# Mutating a nanobody against a cyanobacterial DUF4279 protein

Target, a DUF4279 domain-containing protein from Cyanobacteriota: MDKINEIYAYFRLSGVDLDPDEITAKVGIEPTETWKTGDLIIRPKGRRVTRKFSLWKVKSKLDPLGELDPTEVLDLHVESVFEQLEPGWESLVKICRDYDALICGVVYVYTDMPAICLTKENIKKISELNAGIDIDVYARIKE

Starting nanobody: EVQLVESGGGLVQAGGSLRLSCVASGISIGFIMMAWYRQPPGNERDWVATIGRVKITYADSVKGRFTVSRDNAKNTLYLQMNSLEPEDTATYYCWDLRYEIWGQGTLVTVSS

This is the structural model for those sequences.
């Protein structure tokens, strides 16, 4: 079976001194993923390492393998993230003054390159969070 | 390929100062979180400081003595170390959050 492109987005808040449970309590939104500085990770071959920063993450709810319009697909994932963040927006804006905020896009390209486009409305929301944009593109490495 | 290269280590007397550099290639350091770690002889790596977009955070043991800065034009992270103590003897590493890559390290020896 031919693979299709996989695309998703997430909001990420990071900091060495960030407590994800405090973020959840202040914002009132359940994150998709969290970890704390110092959390143990067991890597392949049994090597033990620790997390070097804390993370609070909310991922888009759209299907990453969904057959969306390739000119809009990233922006729709970013919109899905912002819809989830809306109930806690004011608290989150204040918190983003103290921690590194990013809107992240992840794109696995197996077919044609999708457009990397954001609407003016989503760009404004990114700016309100004092967030950066970080897009990882993985293009046909295994072909 | 992303690389981090530390330099500026050496032998220094207690009470002295050193400035370490970490030159990055393959990434722009102005937009990512980066950190300094150190590994004392015979010990594990200890966190020293982290610089993000909005603040710099220091380990209690170095607050007031060490200062992190970066020069985006030179794509270089700095660690200014003042009032050095023998307990600061270690190999110092820079680390980047985005790719989770370590540099090769630079040795600092503080003699009494």

The site on the target includes the acidic Asp17, Asp98, Asp100, Asp134 and Asp136, the basic Arg43 and Lys52, and uncharged surface around Ser14, Val16, Phe53 and Tyr99. The nanobody meets it with all three CDR loops and some framework residues.

All structures and binding outcomes here are computed, not measured. Numbering is sequential along each chain and follows no antibody scheme. Each round mutates the working design, the best one so far, and is compared with it.

## Round 1: T57S and Y99H

Together, T57S and Y99H are expected to hurt badly. Beforehand, the nanobody's Thr57 only grazes the target's Asp17, and its Tyr99 has no lasting contact. The mutant cannot be placed reliably on the target, which these sparse contacts do not explain. Neither mutation is kept.

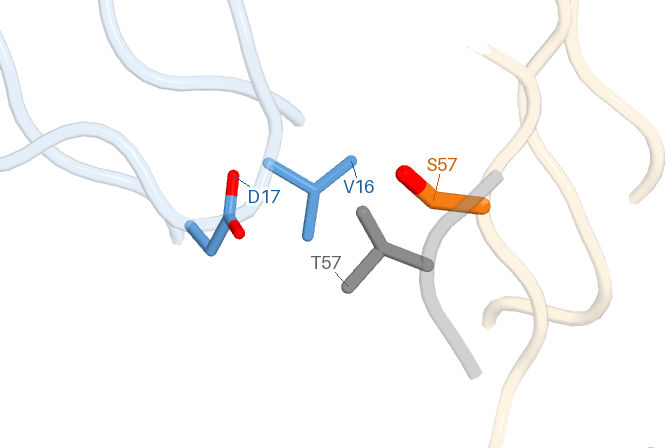
T57S near the target's Val16 and Asp17, with the old side chain gray, the new one orange and target residues blue. Each close-up shows one of several predicted models, with close polar atoms joined by dashes; the text follows the consensus of the predictions, so the two can differ.

## Round 2: R53T

R53T is expected to help, and it enters the working design. In CDR2, arginine packs on the target's Asp100, makes a backbone hydrogen bond with it, and bonds to the backbone of Ala101 and Asn130. Threonine gives up those last two bonds but keeps the Asp100 contacts and adds another hydrogen bond there. A short hydroxyl side chain may hold this aspartate with less flexibility to lose.

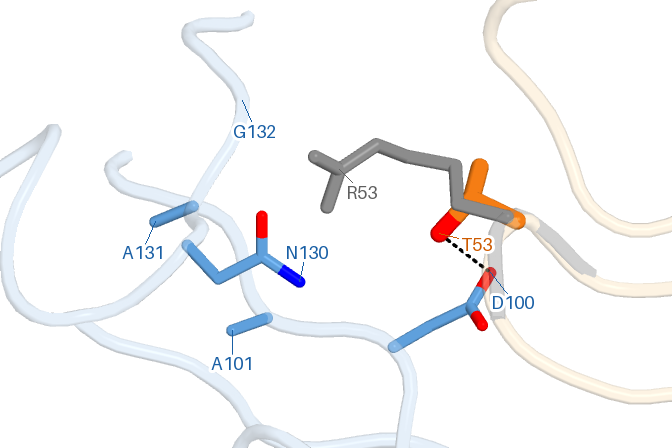
R53T with the target's Asp100, Ala101 and Asn130.

## Round 3: R98K

R98K is expected to make little difference. In CDR3, lysine packs on the target's Asp134 and forms salt bridges with Asp134 and Asp136, just as arginine does. Either positive group seems to serve, and the working design retains Arg98.

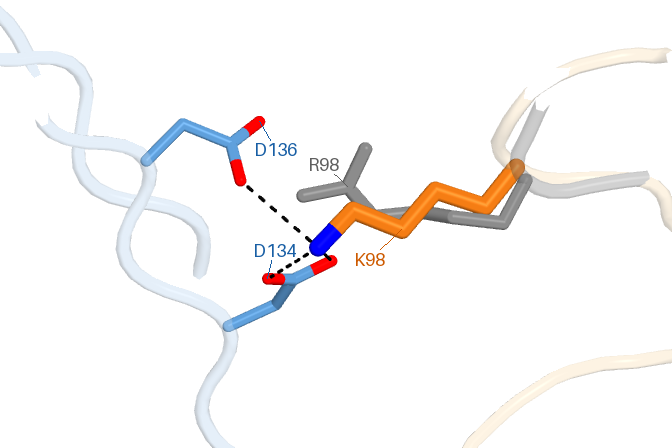
R98K with the target's Asp134 and Asp136.

## Round 4: V54F and R98S

The pairing of V54F with R98S is expected to hurt severely and is dropped. No dependable binding pose emerges. The nanobody's Val54 normally rests on the target's Asp98 and Tyr99, where phenylalanine may be too bulky, and serine lacks the charge for Arg98's salt bridges. Either could be responsible.

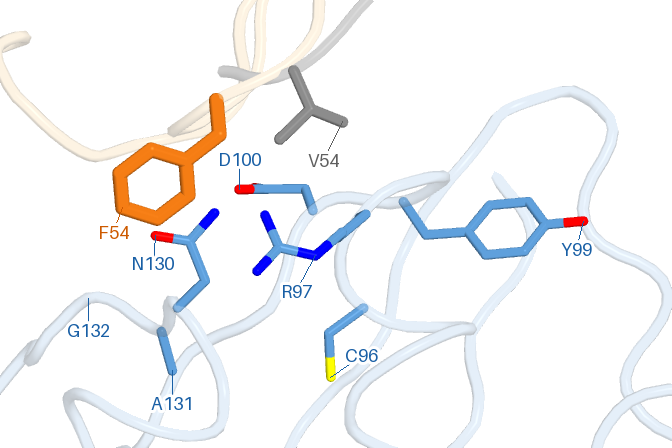
V54F with the target's Arg97, Tyr99 and Asp100.

## Round 5: T53E and V54T

T53E with V54T is expected to hurt a great deal, so both are discarded. The mutant's placement is uncertain. Glutamate could repel the target's Asp100, to which the nanobody's Thr53 bonds, while V54T makes the surface against the target's Tyr99 more polar. Their effects cannot be separated.

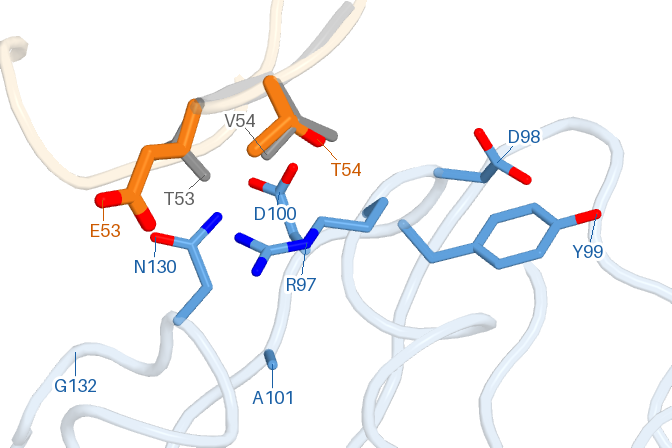
T53E and V54T laid onto the earlier pose, near the target's Asp98, Tyr99 and Asp100.

## Round 6: M33Q and V54A

M33Q and V54A are jointly expected to hurt badly and are not kept. The model finds no convincing pose. In CDR1, Met33 packs on the target's Ser14 and Asp100, and glutamine is more polar. Alanine offers less surface than valine to the target's Asp98 and Tyr99, so both mutations may weaken packing.

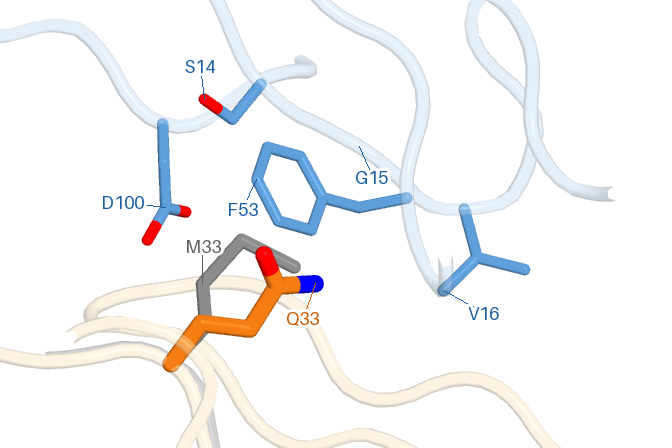
M33Q superimposed on the earlier pose, with the target's Ser14, Gly15 and Asp100.

## Round 7: F31E and T53K

Combining F31E and T53K is expected to hurt heavily, and the working design stands. How the mutant would sit is unclear. The nanobody's Phe31 has no stable target contact to lose, while lysine removes Thr53's hydroxyl beside the target's Asp100. An opposite charge does not guarantee a fit, though F31E may share the blame.

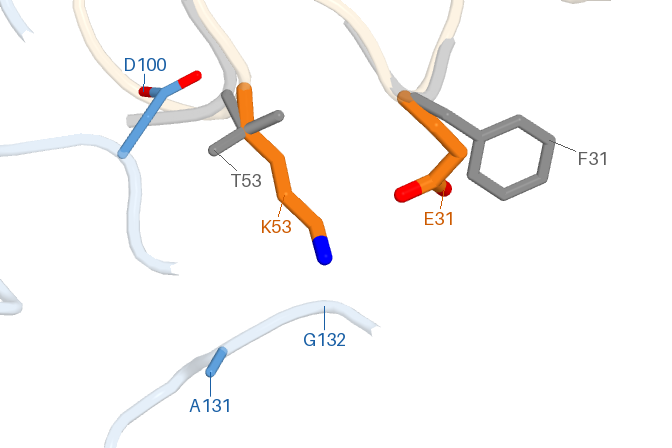
F31E and T53K placed on the earlier pose, near the target's Asp100, Ala131 and Gly132.

## Round 8: K55H and E100D

K55H plus E100D is expected to hurt greatly, and the pair is set aside. No trustworthy pose results. In CDR2, Lys55 forms a salt bridge with the target's Asp17, bonds to the Asp98 backbone and packs on Tyr99. Histidine, shorter and mostly neutral, probably cannot do all this. E100D also shortens the CDR3 side chain that pairs with the target's Arg43.

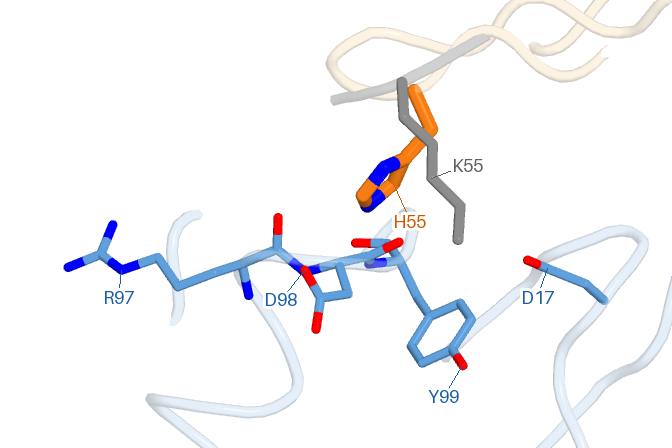
K55H laid onto the earlier pose, with the target's Asp17, Asp98 and Tyr99.

## Round 9: T53K and K55T

T53K and K55T together are expected to hurt sharply, and neither stays. Overall charge is unchanged, yet the mutant has no reliable pose. The swap removes both the hydroxyl facing the target's Asp100 and the lysine reaching its Asp17, suggesting that the location of each group matters.

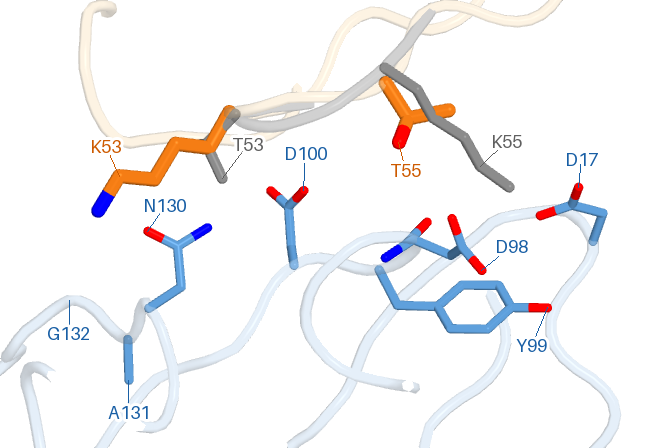
T53K and K55T overlaid on the earlier pose, with the target's Asp17, Tyr99 and Asp100.

## Round 10: R98F

On its own, R98F is expected to hurt badly, so arginine remains. Phenylalanine cannot form salt bridges with the target's Asp134 and Asp136, and the pose becomes uncertain. Since lysine is tolerated here, positive charge looks like the requirement.

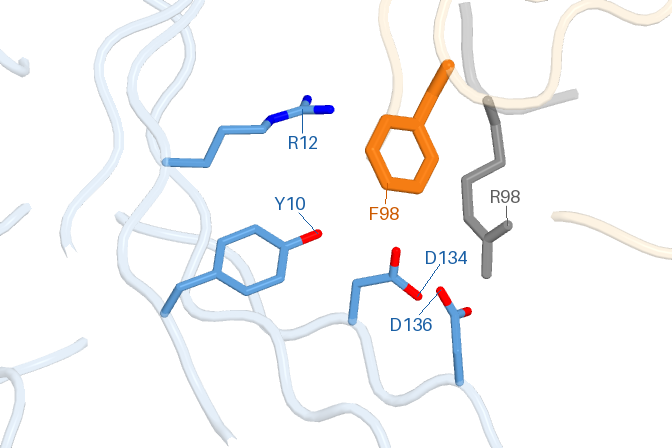
R98F with the target's Arg12, Asp134 and Asp136.

## Round 11: M33H and T53R

M33H with T53R is expected to hurt severely and is not adopted. The complex cannot be modelled with confidence. T53R undoes the gain of round 2, but the starting nanobody has a pose with that arginine. Suspicion therefore falls on histidine, whose rigid, polar ring may not reproduce methionine's packing on the target's Ser14 and Asp100.

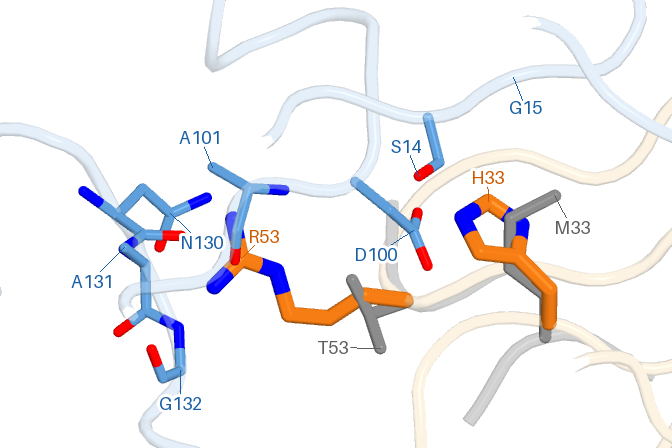
M33H and T53R set on the earlier pose, near the target's Ser14, Gly15 and Asp100.

## Round 12: W95D and R98K

W95D and R98K together are expected to help, and both join the working design. In CDR3, Trp95 packs on the target's Lys52, whereas aspartate forms a salt bridge with it. Lys98 keeps the bridges to the target's Asp134 and Asp136. The nanobody also gains packing from Met33 onto the target's Phe53 and from Leu97 onto Lys52. Because R98K alone changes little, W95D is the likelier source of the gain.

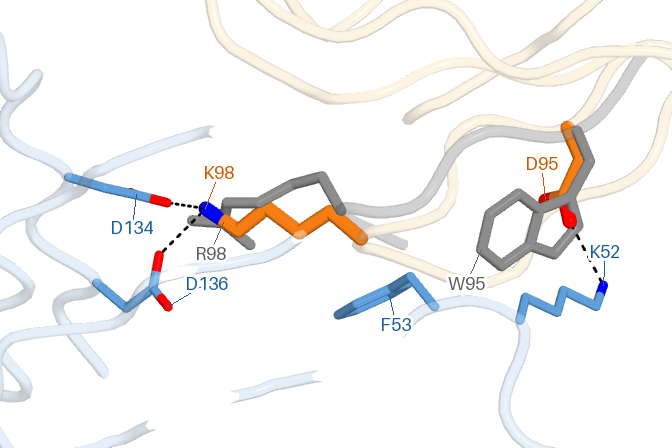
W95D and R98K with the target's Lys52, Phe53, Asp134 and Asp136.

## Round 13: F31Y and E100D

F31Y with E100D is expected to help, and both are carried forward. The nanobody's Tyr31, like the phenylalanine before it, makes no lasting target contact. At its position 100, glutamate pairs with the target's Arg43, but the shorter aspartate pairs with Lys52. A second acid on that lysine may explain the gain, though neither mutation is tested alone. The result also points to K55H as the problem in round 8.

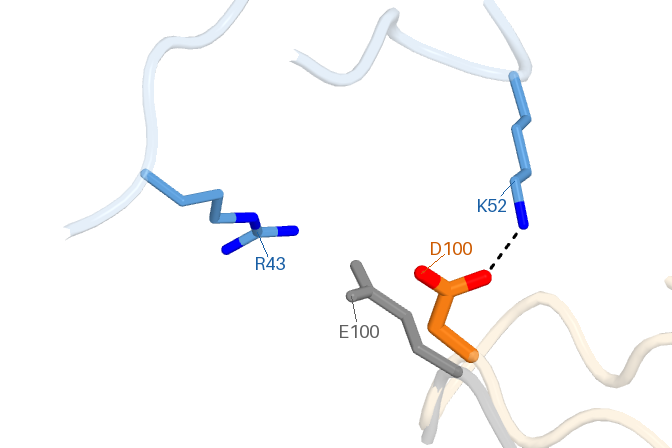
E100D with the target's Arg43 and Lys52.

## Round 14: T50A

T50A is expected to hurt, so threonine stays. In CDR2, Thr50 packs on the target's Val16, which alanine only brushes. The smaller side chain probably leaves this hydrophobic contact underfilled.

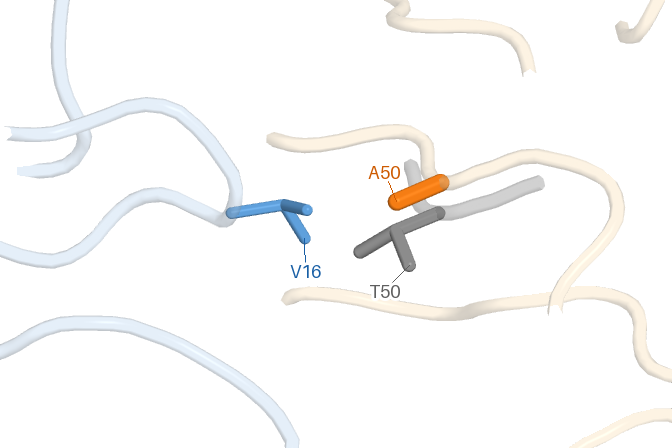
T50A with the target's Val16.

## Round 15: L97V and K98Y

The combination of L97V and K98Y is expected to hurt greatly and is dropped. Valine still packs on the target's Phe53 but loses leucine's contact with Lys52. Tyrosine packs on the target's Arg12 in place of lysine's bridges to Asp134 and Asp136, and the nanobody's Met33 loses touch with Phe53. The missing charge fits round 10, although L97V may contribute.

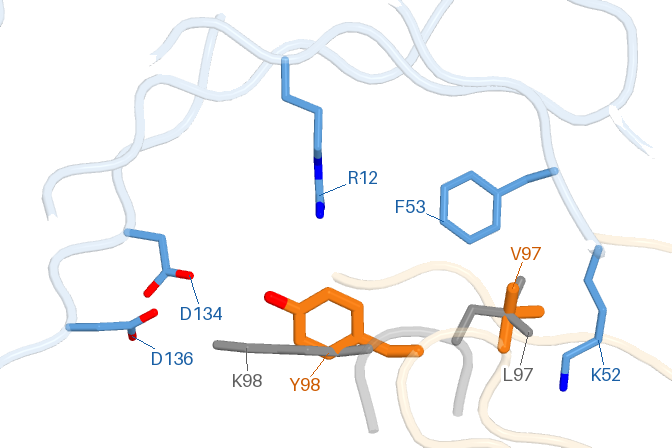
L97V and K98Y with the target's Arg12, Lys52, Phe53, Asp134 and Asp136.

## Round 16: D95Y

D95Y is expected to hurt, and aspartate is retained. Tyrosine packs on the target's Lys52 where aspartate forms a salt bridge. The nanobody's Asp100 also switches from Lys52 to Arg43, and its Lys55 stops packing on the target's Tyr99. As with tryptophan, an aromatic ring seems a poorer partner for Lys52 than an acid.

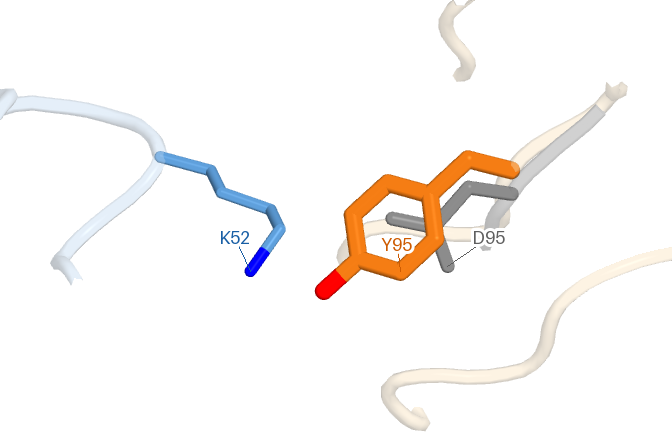
D95Y with the target's Lys52.

## Round 17: K55N

By itself, K55N is expected to hurt badly, so lysine stays. The nanobody's Lys55 bridges to the target's Asp17 and packs on Tyr99, while the asparagine mutant has no credible pose. Like histidine and threonine, asparagine lacks the reach and full positive charge that this spot appears to need.

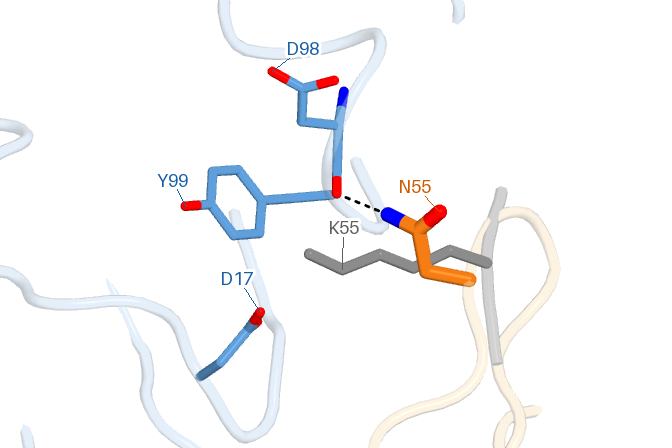
K55N with the target's Asp17, Asp98 and Tyr99.

## The resulting design

The best design overall comes from round 13 and carries F31Y, R53T, W95D, R98K and E100D. It is predicted to bind far better than the starting nanobody, with moderate confidence in the modelled interface.

Final nanobody: EVQLVESGGGLVQAGGSLRLSCVASGISIGYIMMAWYRQPPGNERDWVATIGTVKITYADSVKGRFTVSRDNAKNTLYLQMNSLEPEDTATYYCDDLKYDIWGQGTLVTVSS

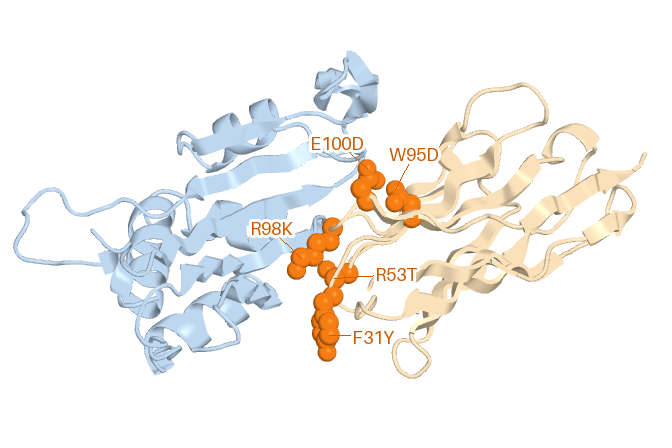
The final complex, with the target pale blue, the nanobody pale orange and side chains that differ from the start as orange spheres.

## What this target wants from a binder

The predictions favor charges matched to specific partners. Nanobody position 55 suits lysine, facing the target's Asp17, and position 98 suits lysine or arginine, facing Asp134 and Asp136. Aspartate is preferred at 95 and, less certainly, at 100, both pairing with the target's Lys52. At nanobody position 53, threonine's small hydroxyl side chain suits the target's Asp100 better than arginine does.

Packing supports these polar contacts. The nanobody's Thr50, Trp47 and Thr57 meet the target's Val16, and its Tyr37, Leu97 and Trp102 flank the target's Lys52. Its Met33 and Leu97 cover the target's Phe53, and its Val54 rests on Asp98 and Tyr99. Of these packing residues, only Thr50 is tested alone.

On the nanobody, the predictions argue against removing the positive charge at 55 or 98, placing an aromatic ring at 95, or shrinking 50 to alanine. Replacing Met33 or Val54, or putting lysine or glutamate at 53, also looks risky, though that evidence comes only from paired mutations.